# Designing a minibinder against a sarcosine oxidase gamma subunit family protein

The target is a sarcosine oxidase subunit gamma family protein from Sphingobium sp.

Target sequence: MADNCTLSPLGWRGLWDVTLASGPWRDADEAVLRQPADGRLVFAAAPHRRLVIARRDAPGPALDDLPARLVDVSDNWRVLEITGSGGRELLARGVEIDISPSALPIGGVCQTICAGVPVIVHALDDATIELFITASYAPWLAKWLAASLWVMTGRAG

Starting binder: MTREEAREEIEEIPEEFEDMVDNFAEALEDNSSDDPEEVSFSAKTVGKSGKKMEKLMELLDELDS

Folding the sequences together gives this model.
């Protein structure tokens, strides 16, 4: 399990912060953010804030007449892919919440702290986790993730 | 895990991995990797390198005797 884990930078992703002028997002209005249906994620960062995450070069969400502000925050985040069956075990060493499959099922997204760094964790499938890290902390957390992998697999005890 | 505990684990990384870890961290910071295999960090790579280092240390000990 622990010997099957790879950490891969994914490169640029389009990320947009979409904030309503007042009040919480309603389900019908939030549906607009999921267009186009290209596999993009909509993460509820707060009642009035959504983070839209798409592929590189994908268009940002169209707001129509919604009273919201759209800010491109792609440069504020970094995306790391954790592949292999050991990925949840690796992250569990640093995160402050339960990320077992029962607490964070496939398709689940959560915001938490990992090794003192704010992150968003997305369980893409049974062997793939996408980790979103604020850009200012990303190089440091990358070093800790590498160290954590060394502790799990390479340390000569 | 606290930030301080994590820093201690980072400090335990053997010197022979420093360049690999720095390259990995730089690739994530630069956000523009076209070749993820060159910048990826895997359990298999760590395990193989650790065994090679142990063997080298054993050989160096033999030369000192």
């Amino acid at each position: 399990m622990a010997d099957n884990c790879t950490l891969s930078p994914l490169g640029w992703r389009g990320l947009w912060d979409v904030t309503l002028a007042s009040g919480p997002w309603r389900d019908a209005d939030e549906a607009v953010l999921r267009q186009p249906a290209d596999g993009r994620l909509v993460f509820a960062a707060a009642p009035h804030r959504r983070l839209v995450i798409a592929r590189r070069d994908a268009p940002g969400p169209a707001l129509d007449d919604l009273p919201a502000r759209l800010v491109d925050v792609s440069d504020n985040w970094r995306v790391l892919e954790i592949t292999g069956s050991g990925g949840r075990e690796l992250l569990a060493r640093g995160v402050e919440i339960d990320i077992s499959p029962s607490a964070l099922p496939i398709g689940g997204v959560c915001q938490t702290i990992c090794a003192g760094v704010p992150v968003i964790v997305h369980a893409l499938d049974d062997a793939t986790i996408e980790l979103f890290i604020t850009a200012s902390y990303a190089p440091w957390l990358a070093k800790w993730l590498a160290a954590s992998l060394w502790v799990m697999t390479g340390r000569a005890g | 895990m606290t930030r301080e505990e994590a820093r201690e684990e980072i400090e335990e990384i053997p010197e022979e991995f420093e360049d690999m870890v720095d390259n990995f961290a730089e690739a994530l910071e630069d956000n523009s990797s076209d070749d993820p295999e060159e910048v990826s960090f895997s359990a298999k790579t760590v395990g193989k390198s650790g065994k090679k280092m142990e063997k080298l240390m054993e050989l160096l000990d033999e030369l000192d005797s």

Every structure and outcome here is computed, not measured, with each effect drawn from comparing predicted interfaces.

## The first helix and the connecting loop

Is R7K/A27L/S42A harmful or helpful to the complex? Harmful, by prediction. Binder positions 7 and 27 only graze the target before and after, but Ala42 gives up Ser42's packing on target Thr6. The binder's loop also loses contacts with target Ser8 and Pro9, suggesting that it sits less snugly.

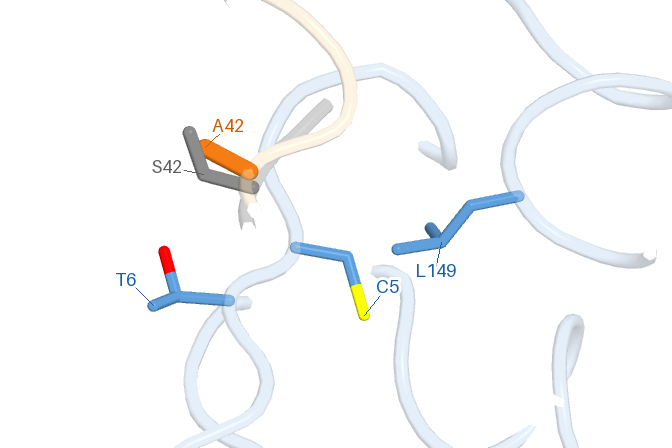
S42A near target Cys5, Thr6 and Leu149, with the old side chain gray, the new one orange and target residues blue. In every panel, a dashed line is a polar contact in that particular model; some don't hold up in repeat predictions, and the text doesn't count them.

What is the likely effect of A6F/I10W/V21E? A large loss in predicted binding, with no reliable pose. Binder Ala6 and Ile10 lie against target Trp140 and Trp144, where aromatic rings may not fit. Glu21 puts a charge where valine packed on target Lys143 and Ala146.

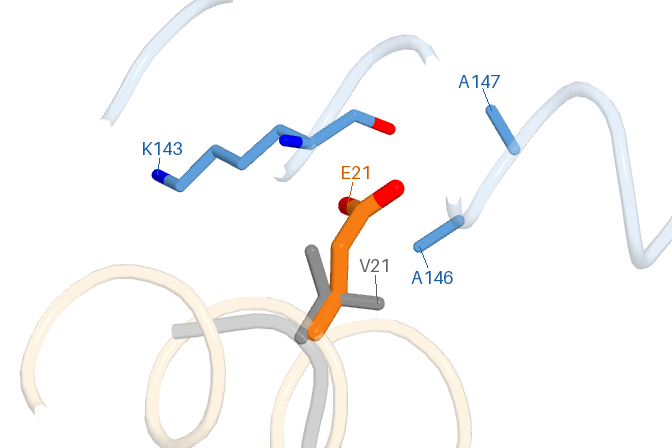
V21E beside target Lys143, Ala146 and Ala147.

Before E9K/F24Y/F41N goes on an order sheet, does it hurt binding? Yes, predicted binding suffers badly, and the binder's placement is uncertain. Lys9 reverses the charge that paired with target Arg93. The other substitutions bring polar groups to hydrophobic sites: binder Phe24 rests on target Leu7, Pro9, Leu80 and Ala142, and Phe41 on Leu7, Ala146 and Leu149.

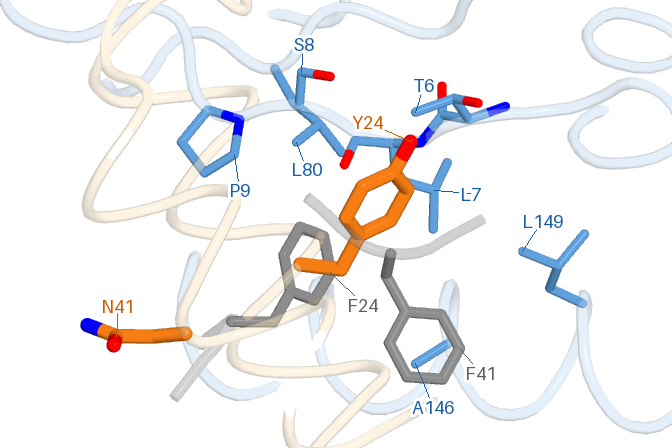
F24Y and F41N laid onto the incumbent's pose, near target Leu7, Pro9, Leu80 and Leu149.

Does A6I/F41S improve binding? No, it is predicted to be a large regression, without a trustworthy pose. Serine is probably too small and polar to cover binder Phe41's patch, though the bulkier Ile6 beside the target's tryptophans could contribute.

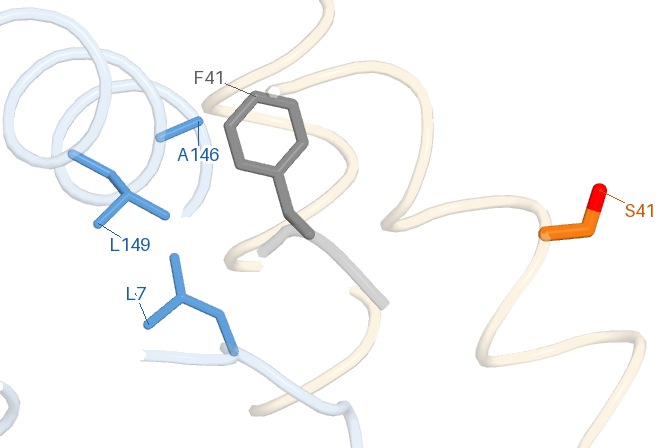
F41S laid onto the incumbent's pose, with target Leu7, Ala146 and Leu149.

Does V21L/A25I/K44L lose or gain affinity? It loses predicted affinity, and its pose is in doubt. Binder Val21 and Ala25 sit against the target helix around Lys143, so larger side chains may push the helices apart. Binder Lys44 only brushed target Asp3.

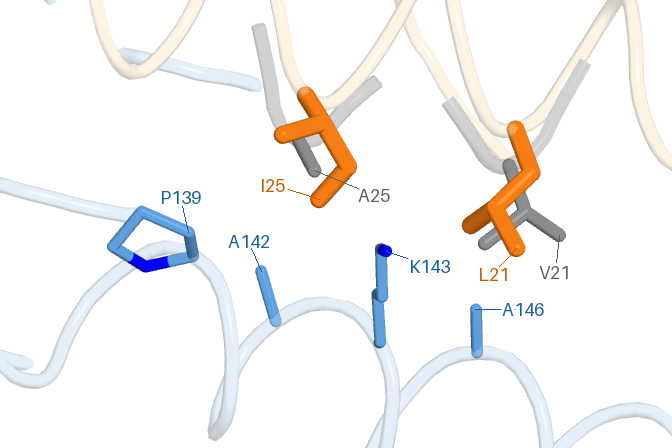
A25I and V21L facing target Pro139, Ala142, Lys143 and Ala146.

Does R3D/E12D/V21E make a weaker binder? Yes, a much weaker one in the model, with no settled pose. Binder Arg3 hydrogen-bonds to the backbone of target Gly116, and Glu12 pairs with target Arg155; short aspartates may reach neither. Glu21 again accompanies a loss, but never appears alone.

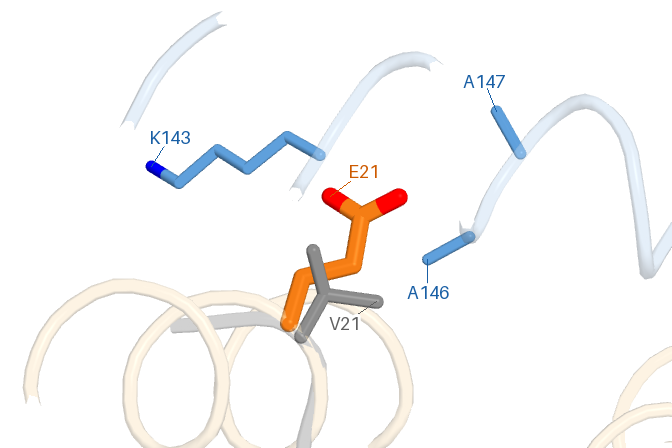
V21E with target Lys143, Ala146 and Ala147.

Does A25W/V39L/S42M harm or help? It is predicted to do great harm, and the complex cannot be placed reliably. All three enlarge binder residues already touching the target: Ala25 at Pro139 and Lys143, Val39 at Pro9, and Ser42 at Thr6. Crowding is a plausible cause.

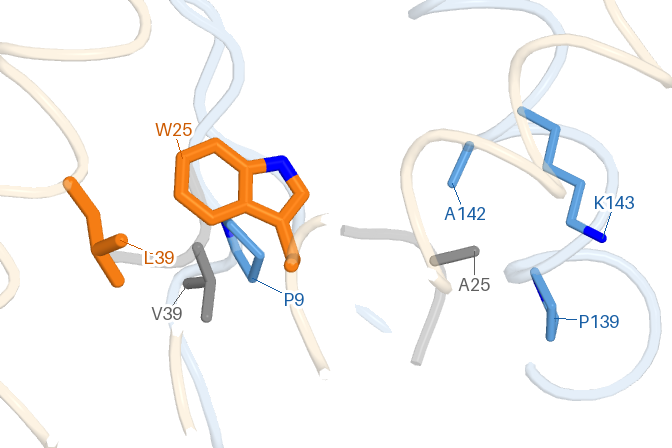
A25W and V39L laid onto the incumbent's pose, near target Pro9, Pro139 and Lys143.

What should we expect from E12I/A25L/F41K? A large computed loss, again with an uncertain pose. Binder Ile12 cannot form the salt bridge to target Arg155, Leu25 adds bulk between the helices, and Lys41 brings charge to a hydrophobic patch. Any of them could matter.

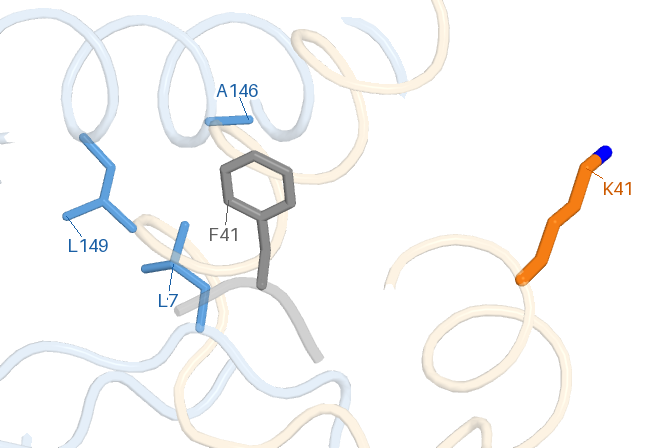
F41K laid onto the incumbent's pose, beside target Leu7, Ala146 and Leu149.

## The loop and the second helix

Would F41L/S49L/G50S hurt binding? No, it is predicted to help greatly, and this variant becomes the incumbent. Binder Leu41 keeps the backbone hydrogen bond to target Leu7 and packs on Ala146, though no longer on Leu7 or Leu149. Positions 49 and 50 had no steady contact; now both pack on target Trp150, and Ser50 hydrogen-bonds to target Thr153.

Binder Ile13 also reaches that tryptophan, while Met1 and Arg3 lose contacts. Covering the large indole ring may drive the gain, but no substitution is tested alone.

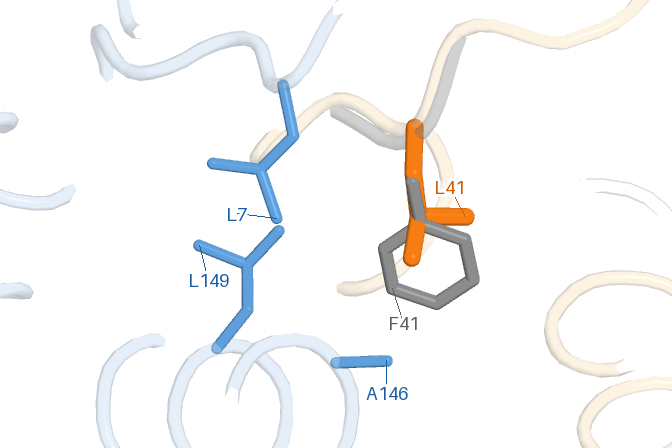
F41L beside target Leu7, Ala146 and Leu149.

Is F17H/L49A/E54D an improvement? No, the model shows a regression. Binder His17 and Ala49 still touch target Trp150, but position 17 loses target Ala146. Asp54 gives up glutamate's packing on target Gly154 and Arg155 and its bond to the latter's backbone. Binder Ser50 also loses its bond to target Thr153. Thinner hydrophobic cover may be the cost.

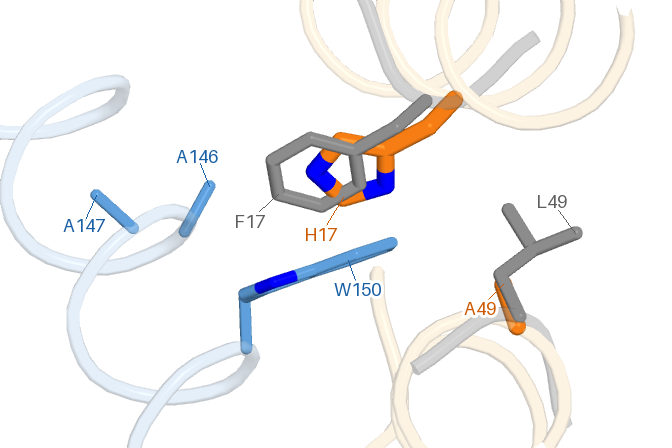
F17H and L49A around target Ala146, Ala147 and Trp150.

Does A6I/E18Q/E54D gain or lose affinity? Neither, as predicted, so the incumbent stays. Binder positions 6 and 18 have no steady contact in either design. Asp54 again retreats from target Arg155, while binder Ser50 gains a bond to the backbone of target Gly154.

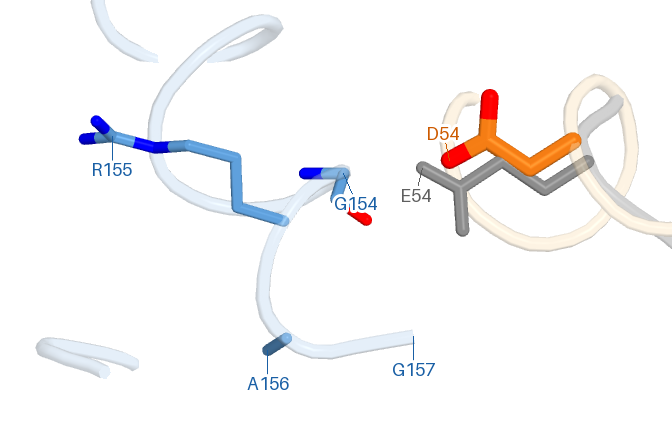
E54D near target Gly154, Arg155 and Ala156.

Does E54D/E58D weaken the binder? No, computed binding is essentially unchanged, and neither substitution is kept. Binder position 58 makes no steady contact, and Asp54 just skims target Gly154 and Arg155. Glu54's contacts seem dispensable, which points to His17 or Ala49 in the earlier loss.

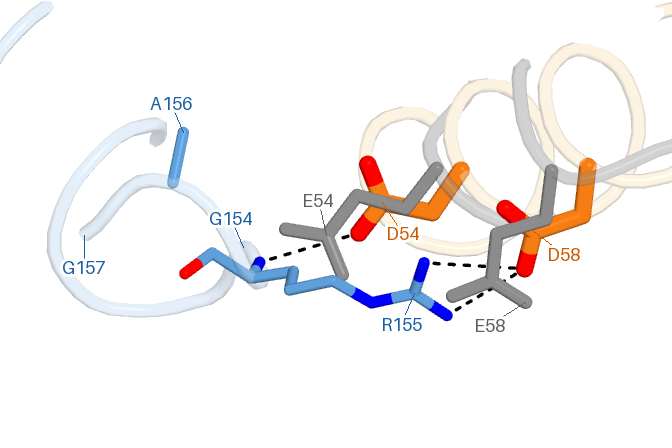
E54D and E58D, with target Gly154 through Gly157.

## Contacts along both helices

Is L28Q/A43P/V46M helpful or harmful? Very harmful in the prediction, with no dependable pose. Gln28 makes the binder's contact with target Pro9, Arg78 and Ala138 polar. Pro43 lacks the amide hydrogen that may be needed for the backbone bond to target Cys5. Met46 lengthens a side chain already against target Leu149 and Trp150.

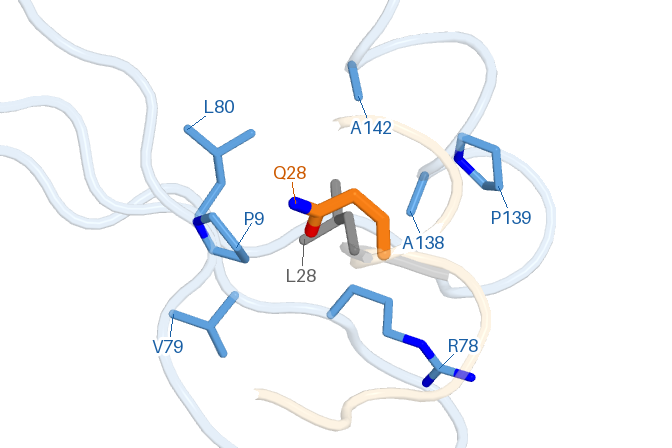
L28Q among target Pro9, Arg78, Leu80 and Ala138.

What is F17Y/L28Y likely to do? Cause a large loss in predicted binding. Binder Tyr17 trades packing on target Ala146 for hydrogen bonds to the backbone of Ala146 and Ala147. Tyr28 keeps leucine's contacts and adds target Leu80 and Ala142. These contacts do not explain the loss, though burying hydroxyl groups can be costly.

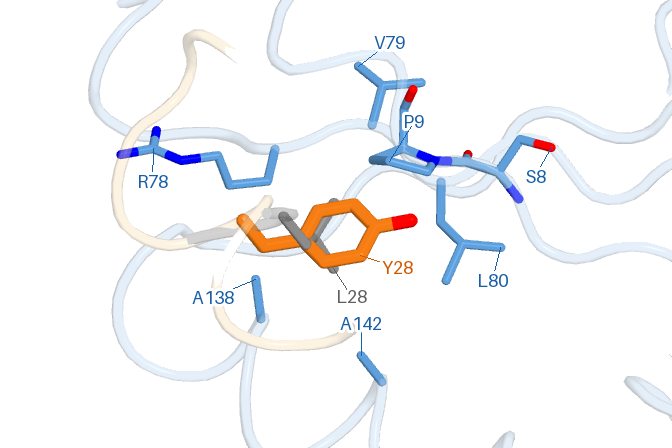
L28Y among target Pro9, Arg78, Leu80, Ala138 and Ala142.

Before ordering E38L/S40T/A43G, should we expect binding to suffer? No, predicted binding improves, and all three are carried forward. Binder position 38 still has no steady contact, and Thr40 loses serine's hydrogen bond to target Ser8. Gly43 sheds alanine's packing but keeps the backbone bond to target Cys5.

Binder Lys44 gains a backbone bond to target Asp3, and Leu41 packs on target Leu7, although bonds to target Lys143 and Thr153 disappear. Glycine may let the backbones pair more closely.

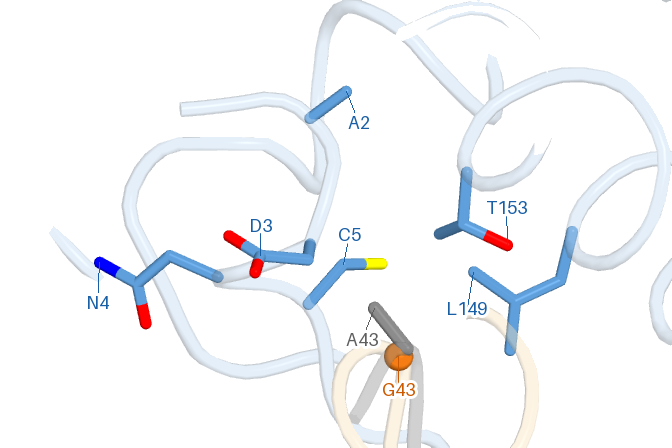
A43G beside target Asp3, Asn4 and Cys5.

Does P14W/K51R represent an improvement? Yes, a predicted one, and it becomes the incumbent. Binder Trp14 packs on target Trp150, where proline had no steady contact. Lys51 hardly touched the target, whereas Arg51 forms a salt bridge with target Asp3, bonds to the Thr153 backbone and packs on Gly154 and Gly157. Ring packing and arginine's multiple hydrogen-bond donors may both help.

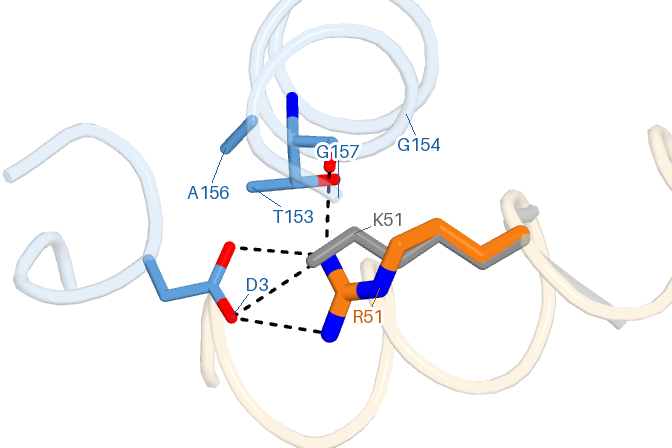
K51R with target Asp3, Thr153, Gly154 and Gly157.

Is affinity lost or gained with L28V/S33E/L41K? Predicted affinity falls sharply. Binder Val28 retains leucine's contacts and adds others, but Glu33 loses serine's hydrogen bonds to target Gly11 and Arg56. Lys41 has no steady contact, and the backbone bonds from binder positions 41, 43 and 44 all vanish. A charge beside target Leu7 may peel this stretch away.

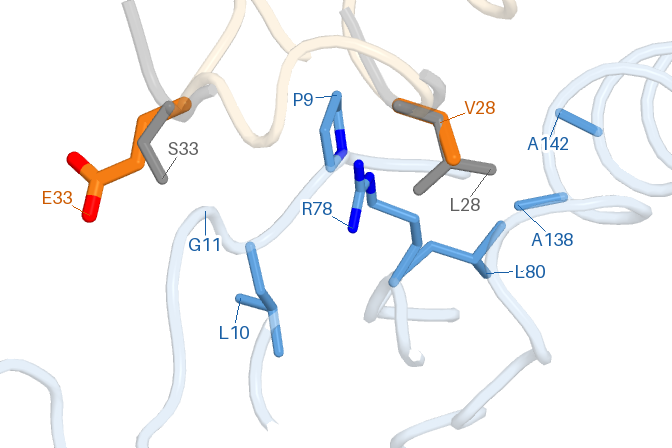
L28V and S33E near target Pro9, Gly11, Arg78 and Leu80.

Does F17I/G43S make a weaker binder? Yes, weaker in the model. Binder Ser43 adds hydrogen bonds to the backbone of target Asp3 and Cys5, but Ile17 loses target Ala146. Binder Ile13 and Trp14 leave target Trp150, and Leu41 stops packing on target Leu7. The new bonds apparently cannot repay that packing.

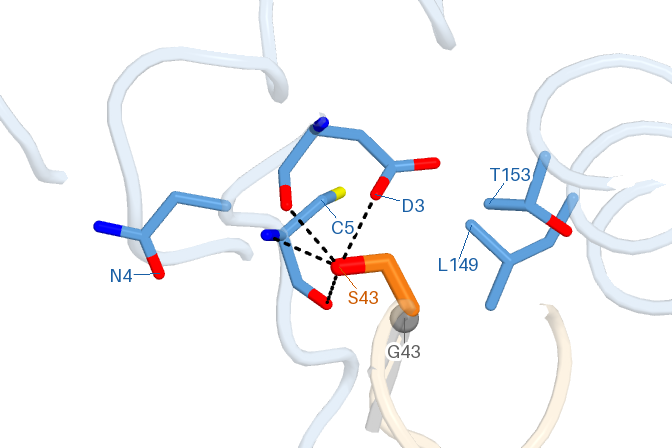
G43S near target Asp3, Cys5 and Thr153.

## What the target wants

The best design carries P14W/E38L/S40T/F41L/A43G/S49L/G50S/K51R. It is predicted to bind far better than the start, with a confidently modelled interface.

Final binder: MTREEAREEIEEIWEEFEDMVDNFAEALEDNSSDDPELVTLSGKTVGKLSRKMEKLMELLDELDS

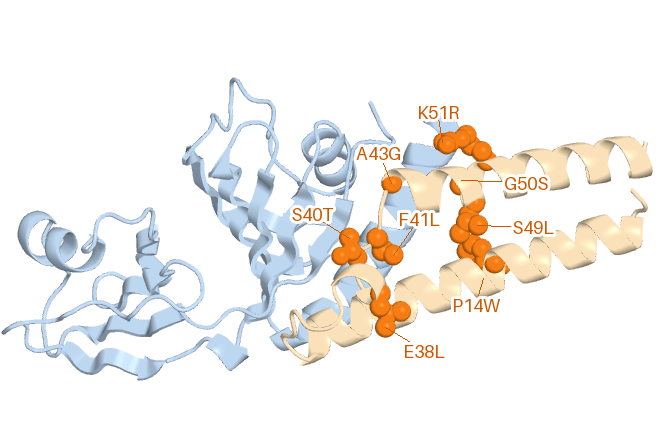
The final complex, with the target pale blue, the binder pale orange and the substituted side chains as orange spheres.

The predictions favor surrounding target Trp150 with the binder's hydrophobic Ile13, Trp14, Phe17, Val46, Leu49 and Met53, joined by Ser50. They favor compact Val21 and Ala25 against the target helix at Lys143, with Phe24 and Leu28 covering the patch around target Pro9.

Along the target's N-terminal stretch, they favor backbone pairing through binder positions 41, 43 and 44, with leucine at 41 and glycine at 43. At the edges, binder Arg51 pairs with target Asp3, and Ser33 bonds to target Gly11 and Arg56.

They disfavor polar or charged residues at binder position 41, glutamate at 21, extra bulk at 25, proline at 43, and the replacements tried for Phe17, Phe24 and Leu28. Because the substitutions came in groups, these individual preferences are inferences, and added contacts alone do not ensure better predicted binding.